Computed variants of a nanobody against the transcriptional regulator TrmB

The target was the sugar-specific transcriptional regulator TrmB from Planctomycetia, possibly a single domain of it.

Target sequence: MKKSSKNKRGSGSGRVRDGKQQGKDAMRDAKSGTAVSPATDSGNRWTFLTNHAHVLIVLHREPSIVLREVALKVGITERAVQRIIQDLEEEGFVKREKIGRRNHYEVLTDQPLRHAIEKHKSIGDLLNLVSE

Starting nanobody, with residues numbered sequentially along the chain: QVQLVESGGGLVQSGDSLRLSCTASGRSIRYYWMGWYRQAPGKRRELVADISRGGGADYADSVKGRFTISRDNTKDTVYLQMNSLKPEDTAVYYCNALDLDIDRDYWGKGTQVTVSS

Here is the predicted structure of the unmutated complex.
Amino acid sequence: MKKSSKNKRGSGSGRVRDGKQQGKDAMRDAKSGTAVSPATDSGNRWTFLTNHAHVLIVLHREPSIVLREVALKVGITERAVQRIIQDLEEEGFVKREKIGRRNHYEVLTDQPLRHAIEKHKSIGDLLNLVSE
Amino acid sequence: QVQLVESGGGLVQSGDSLRLSCTASGRSIRYYWMGWYRQAPGKRRELVADISRGGGADYADSVKGRFTISRDNTKDTVYLQMNSLKPEDTAVYYCNALDLDIDRDYWGKGTQVTVSS
């Protein structure tokens, strides 16, 4: 589904997204009857990290990335990215600064993770875990 | 999943105030970004206001200073206080809930607001 907003925004992120050589066609054969997109939809293939975590990781790796590219990398709409970044800013995990015509994002790595199960670890610990 | 029902629309005169309510059932609104959108005849649906789970609000330029969004998670209700209404505010107003974990919107059926001059 395409989701688009045509309204001009006045303030900040106010709110705008093979197989093996012989068995090469198993995915396409399954596609004809069953499950082309479900593995990429939220319903069939969960991930260990949330969209907030994924956005945070992308911003850390590419601090001057444009939001459309964040949306492509995470696999969500640009509107969702904007709202996630606002969540991250409000809770003190990310700062945004305008440098020239682009936003620059700083991830605050000393902040603890949020859940009681994990708050003995920091954002920096999470980023180190998933570093390339 | 979550179901949203708007109320409080009606016919009013220019300069009047209205308060819209959106009551949720099925799941608590505390899990969602909440918003109000509107659609005037012949126009696309546009954002009016939204509010984060933590209460941070943002507004379209055309309504800043006149409209206020708020949420009451204990009543599972989101409000839009609309002051100093103008004829250009005439539209169907829709409540929205966004689940960021799956990037999915939920919509109410809308409530009509008509502002006569």

All structures and outcomes below were computed by a prediction model, and none has been tested at the bench.

1. The first variant combined glycine 56 to serine, in CDR2, with leucine 98 to aspartate, in CDR3. In the starting design, the baseline here, Gly56 lightly touched target Gln86 and Glu90, and Leu98 lightly touched target Arg83. The pair was predicted to worsen binding. Ser56 kept the same slight contacts and Asp98 formed a salt bridge with Arg83, but the binder sat differently on the target. Asp50 already paired with Arg83 in the baseline, so the new charge may have added little. The baseline stood.

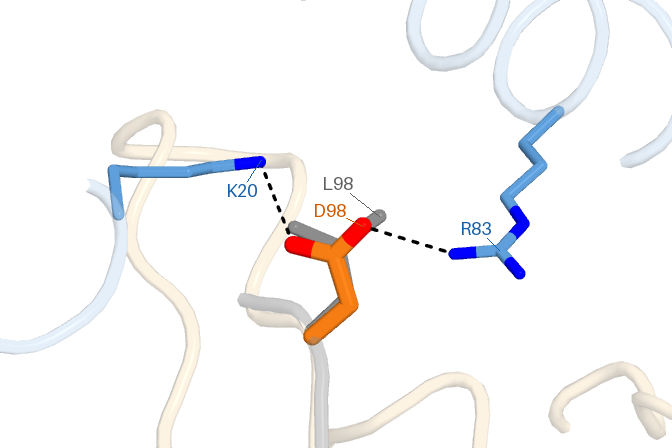
Leucine 98 to aspartate near target Lys20 and Arg83, with the old side chain in gray, the new one in orange and the target's residues in blue. These views use one predicted model apiece and draw its polar contacts as dashes; the text follows the consensus of the predictions, so the two can differ.

2. The second variant carried aspartate 50 to asparagine, in CDR2, and aspartate 105 to asparagine, in CDR3. In the baseline, Asp50 formed a salt bridge with target Arg83, and Asp105 formed one with target Arg79. On this binder, the two replacements were predicted to loosen the hold on the target severely. The model no longer placed the complex with confidence. Asparagine is close to aspartate in size but carries no charge, so losing both charge pairs at once is a plausible cause. The baseline was unchanged.

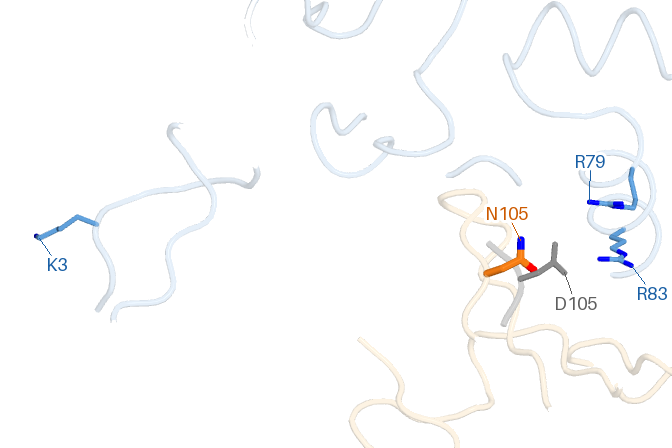
Aspartate 105 to asparagine, with target Lys3, Arg79 and Arg83.

3. Two neighbors in CDR3 changed together: aspartate 103 to glycine and arginine 104 to asparagine. Asp103 packed against target Ile76 and Thr77 and hydrogen-bonded to both the backbone and the side chain of Thr77, whereas Arg104 had no lasting contact. Given both replacements, the binder was expected to bind far worse, and no reliable placement emerged. Glycine has no side chain with which to make the Thr77 bonds, which probably contributed, although the two changes were not separated. The baseline was kept.

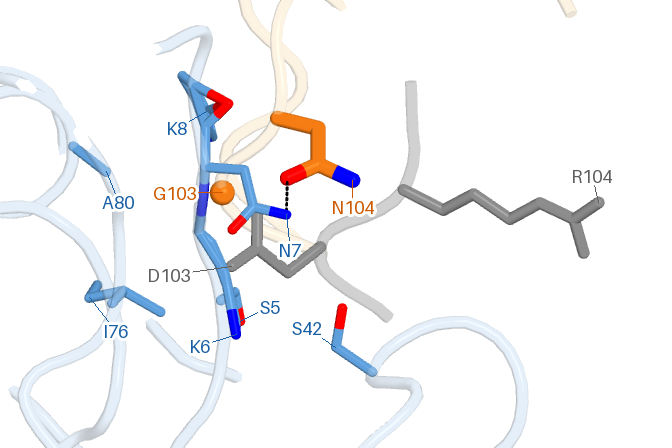
Aspartate 103 to glycine and arginine 104 to asparagine, with target residues including Ser5, Ser42, Ile76 and Ala80.

4. The next variant joined arginine 53 to tyrosine, in CDR2, with aspartate 101 to valine, in CDR3. Arg53 lay close to target Arg114, a residue of like charge, and Asp101 hydrogen-bonded to target Asn51 through its own backbone. The combination was predicted to worsen binding greatly, with no dependable pose. The contacts did not explain this, since removing Arg53 should have relieved a repulsion, and neither replacement was isolated. The baseline remained in place.

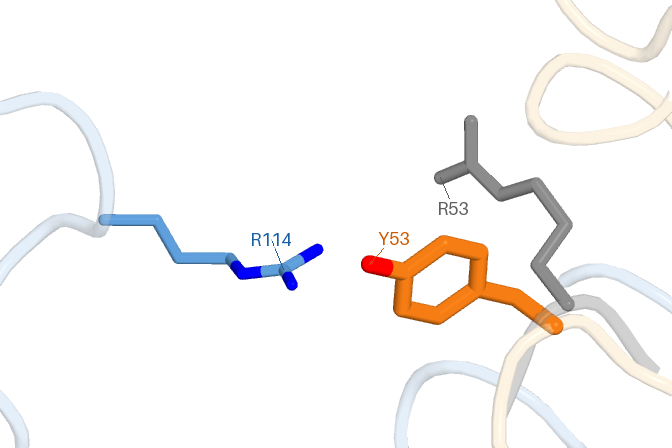
Arginine 53 to tyrosine near target Arg114, with the variant laid onto the earlier design's pose.

5. A single replacement followed in CDR3: leucine 100 to isoleucine. Leu100 packed against target His52, Ala80, Arg83 and Ile84, and its backbone hydrogen-bonded to target Asn51. This variant was predicted to bind the target much more loosely, and the model could not settle on a placement. The two side chains match in size and polarity and differ in where they branch, so the shape of the side chain probably mattered here. The baseline carried on.

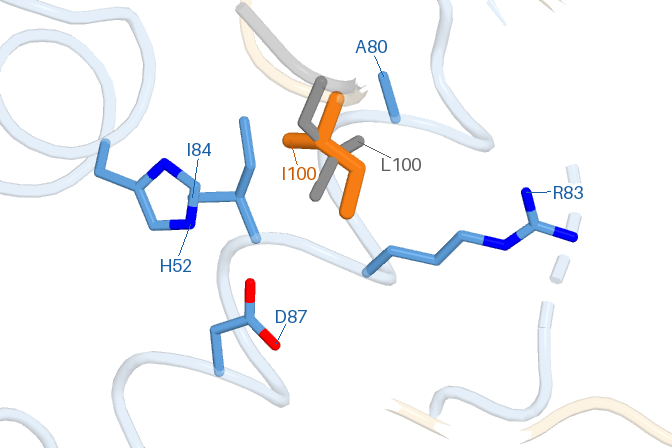
Leucine 100 to isoleucine, with target His52, Ala80, Arg83, Ile84 and Asp87, the variant laid onto the earlier design's pose.

6. Aspartate 101 to threonine was tried alone. Asp101 touched the target through its backbone, which hydrogen-bonded to target Asn51. With threonine there, the binder was expected to bind worse. Thr101 kept the backbone bond while the binder shifted on the target, so the listed contacts did not account for the loss. The baseline was retained.

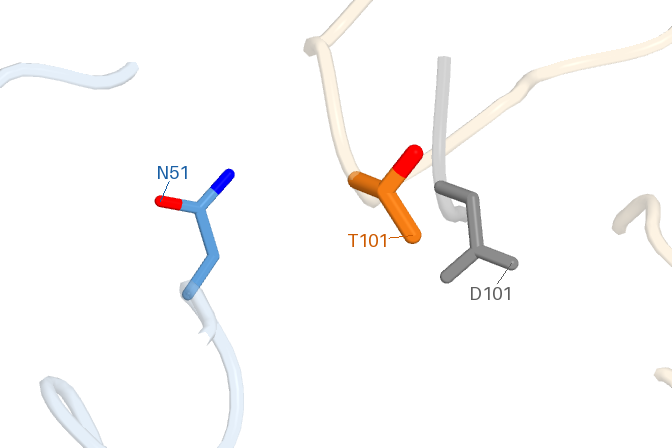
Aspartate 101 to threonine near target Asn51.

7. Two CDR2 replacements came together: aspartate 50 to serine and glycine 54 to arginine. Asp50 held its salt bridge with target Arg83, and Gly54 only grazed target Glu90. The pair was predicted to improve binding. Ser50 made no more than light contact with Arg83, whereas Arg54 packed against target Glu91 and formed a salt bridge with it. The pose shifted, and Leu98 now packed against target Arg79. Opposite charges at Arg54 and Glu91 offer a likely reason, though the two changes were not tested apart. This variant became the new baseline.

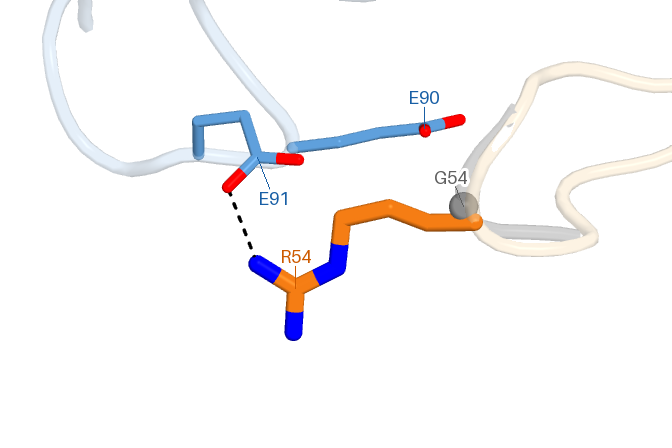
Glycine 54 to arginine, with target Glu90 and Glu91, the old binder laid onto the new pose.

8. The next variant paired serine 50 to asparagine with leucine 98 to phenylalanine. Ser50 touched target Arg83 lightly, and Leu98 packed against target Arg79 and Arg83. On the new baseline, these replacements were predicted to weaken the grip on the target. Asn50 made light contact with target Ala26 as well as Arg83, and Phe98 packed against Arg79, Ala80 and Arg83. Contacts were therefore slightly broader, and they did not explain the decline; the pose had moved. The baseline held.

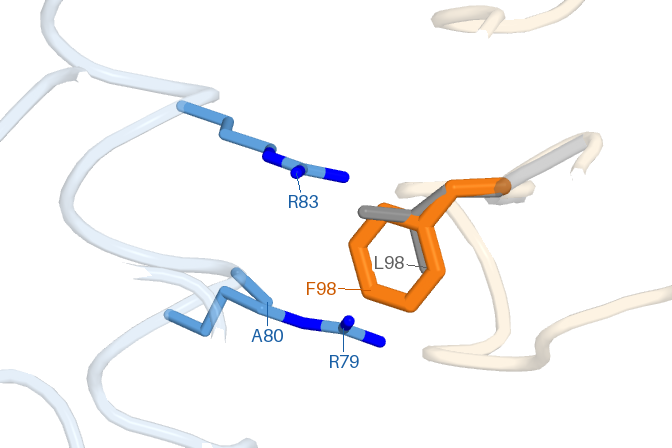
Leucine 98 to phenylalanine, with target Arg79, Ala80 and Arg83, the old binder laid onto the new pose.

9. This variant combined leucine 98 to aspartate with aspartate 101 to methionine, both in CDR3. Leu98 packed against target Arg79 and Arg83, and Asp101 kept its backbone bond to target Asn51. With both in place, the binder was expected to bind better. Asp98 formed a salt bridge with Arg83, and Met101 packed against target Thr50 while keeping the backbone bond. The pose shifted, and Tyr37 lost a hydrogen bond to Arg79. With Asp50 gone from this background, Asp98 may have supplied the negative charge facing Arg83, but Met101 could equally have contributed. The variant became the baseline.

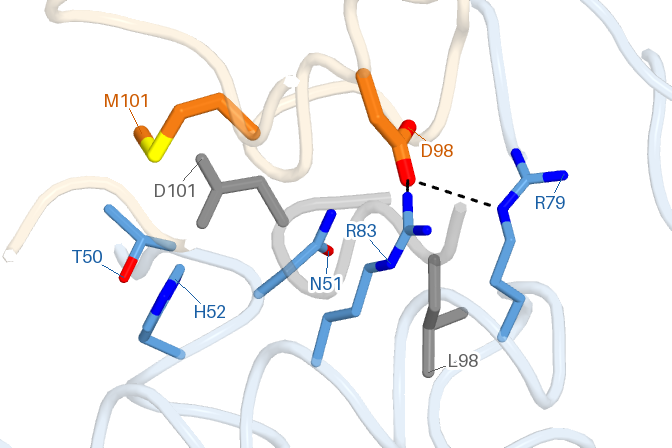
Leucine 98 to aspartate and aspartate 101 to methionine, with target Thr50, Asn51, His52, Arg79 and Arg83.

10. Serine 50 to glycine was tested alone. Ser50 made only slight contact with target Arg83. The replacement was predicted to worsen binding greatly, and confidence in the pose was lost. So small a contact does not explain so large an effect; glycine's greater backbone flexibility may have disturbed the loop. The baseline was not replaced.

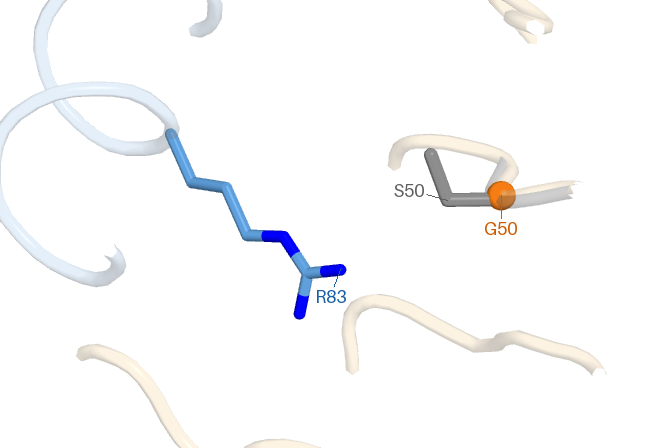
Serine 50 to glycine near target Arg83, with the variant laid onto the earlier design's pose.

11. Aspartate 105 to leucine was also a single replacement. After the earlier shifts in pose, Asp105 no longer paired with target Arg79 and only brushed target Lys3, Ser5 and Lys6. The leucine variant was predicted to bind the target more tightly. Leu105 packed against Arg79, and Asp103 gained a salt bridge with that same arginine as the pose shifted. Leucine probably suited the spot by resting on the nonpolar part of the arginine side chain. This variant became the baseline.

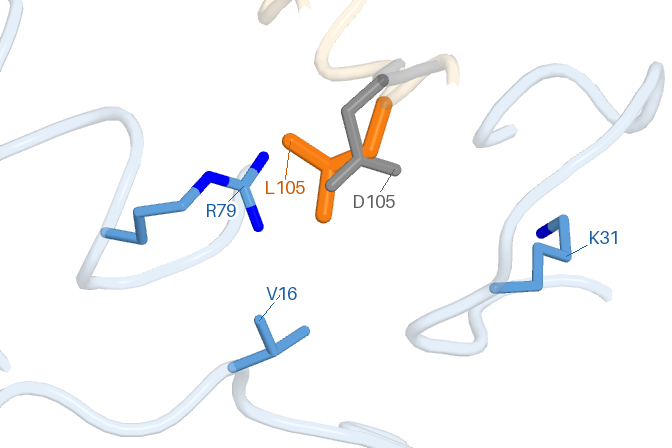
Aspartate 105 to leucine, with target Val16, Lys31 and Arg79, the old binder laid onto the new pose.

12. Arginine 53 to tryptophan was combined with aspartate 103 to isoleucine. By now Arg53 hydrogen-bonded to target His52 and formed a salt bridge with target Asp87. Asp103 packed against Ile76 and Thr77, hydrogen-bonded to the backbone and side chain of Thr77, and paired with Arg79. Carrying both replacements, the binder was expected to bind much worse, without a trustworthy pose. Neither new side chain is charged, so the loss of two salt bridges is a likely reason. The baseline stayed.

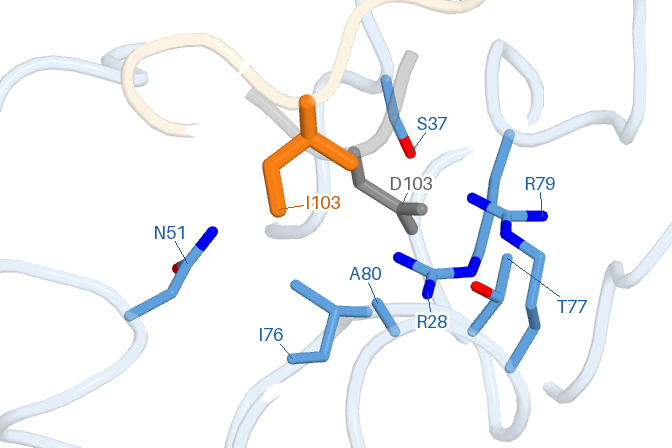
Aspartate 103 to isoleucine, with target residues including Asn51, Ile76, Thr77 and Arg79, the variant laid onto the earlier design's pose.

13. Serine 50 to alanine was joined with tyrosine 59 to leucine, both in CDR2. Ser50 lightly touched target Arg83, and Tyr59 lightly touched target Ser11 and Gly12. The pair was predicted to leave binding about the same. Ala50 kept the slight touch on Arg83, and Leu59 had no steady contact. The pose shifted, but little had been at stake in either contact. The baseline was not changed.

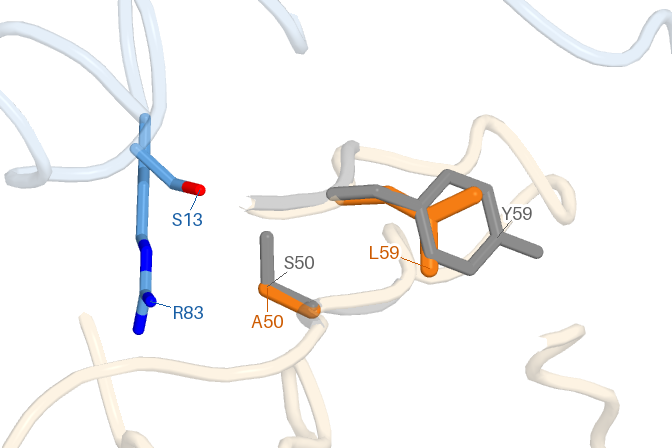
Serine 50 to alanine and tyrosine 59 to leucine, with target Ser13 and Arg83, the old binder laid onto the new pose.

14. Tyrosine 59 to glutamate accompanied aspartate 98 to glycine. Tyr59 made its light contacts with Ser11 and Gly12, while Asp98 now formed salt bridges with both Arg79 and Arg83. This variant was predicted to hold the target far more loosely. Neither Glu59 nor Gly98 had a steady contact, and the pose shifted. Losing the charge at position 98 was probably costly, though Glu59 may have shared in the effect. The baseline stood.

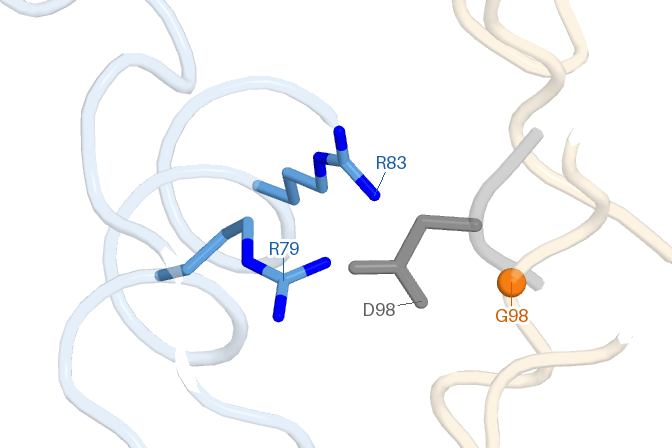
Aspartate 98 to glycine, with target Arg79 and Arg83.

15. Tryptophan 33 to histidine, in CDR1, was paired with glycine 56 to tyrosine. Trp33 packed against target Arg83, Gln86 and Asp87 and hydrogen-bonded to Asp87; Gly56 barely met Gln86 and Glu90. Given the two replacements, the binder was expected to bind much worse. His33 kept the hydrogen bond and its packing on Arg83 and Asp87 but lost Gln86, while Tyr56 packed against Glu90 in a different pose. Histidine's smaller ring may have filled the site less well, but the pair was not separated. The baseline was kept.

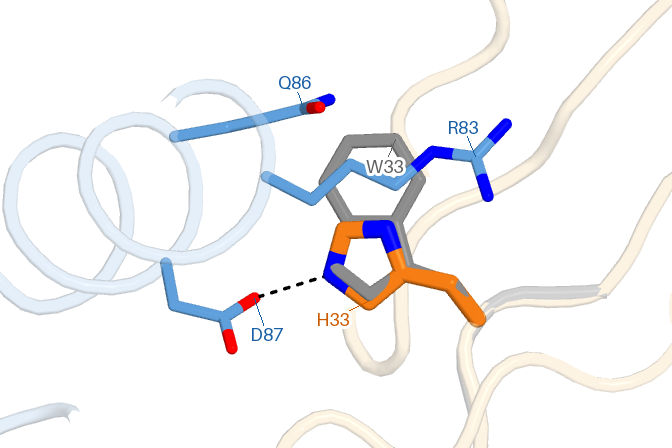
Tryptophan 33 to histidine, with target Arg83, Gln86 and Asp87, the old binder laid onto the new pose.

16. The last variant combined serine 50 to glycine with tyrosine 59 to phenylalanine. Ser50 touched Arg83 and Tyr59 touched Ser11 and Gly12, all lightly. The pair was predicted to worsen binding greatly. Neither new residue kept a steady contact. Tyr37 gained a hydrogen bond to Arg83, but in the shifted pose Trp33 lost its contacts with Gln86 and Asp87, which may explain much of the decline. The baseline remained.

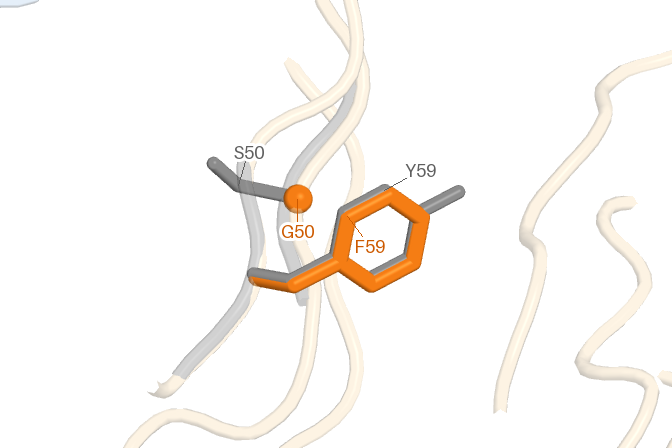
Serine 50 to glycine and tyrosine 59 to phenylalanine, the old binder laid onto the new pose, with no target residue close enough to be drawn.

The best design overall was therefore the variant of paragraph 11, predicted to bind far better than the starting nanobody. It carried serine 50, arginine 54, aspartate 98, methionine 101 and leucine 105.

Final sequence: QVQLVESGGGLVQSGDSLRLSCTASGRSIRYYWMGWYRQAPGKRRELVASISRRGGADYADSVKGRFTISRDNTKDTVYLQMNSLKPEDTAVYYCNADDLMIDRLYWGKGTQVTVSS

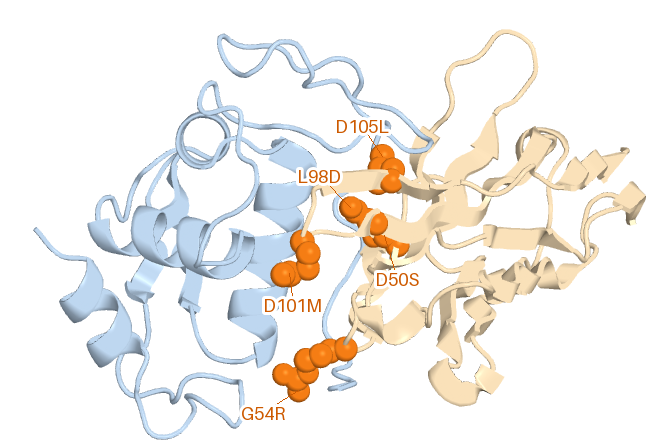
The whole final complex, with the target in pale blue, the binder in pale orange and the side chains that differ from the start as orange spheres.

What this target wants from a binder, as the predictions favored it, was charge matched to two patches. Toward target Arg79 and Arg83, they favored aspartate at 98 and 103, with leucine at 105 resting on Arg79. Aspartate 98 helped only in the later background, alongside methionine 101. Toward target Asp87, Glu90 and Glu91, they favored arginine at 53 and 54. Between these patches, position 100 called for leucine, and even isoleucine failed there; tryptophan 33 also appeared valuable, though histidine was tried only alongside another change. At 101, methionine accompanied a gain, while threonine alone was worse. Position 50 tolerated serine, and apparently alanine, but glycine was best avoided. Changes at 56 and 59 never accompanied a predicted gain, though none was tested alone.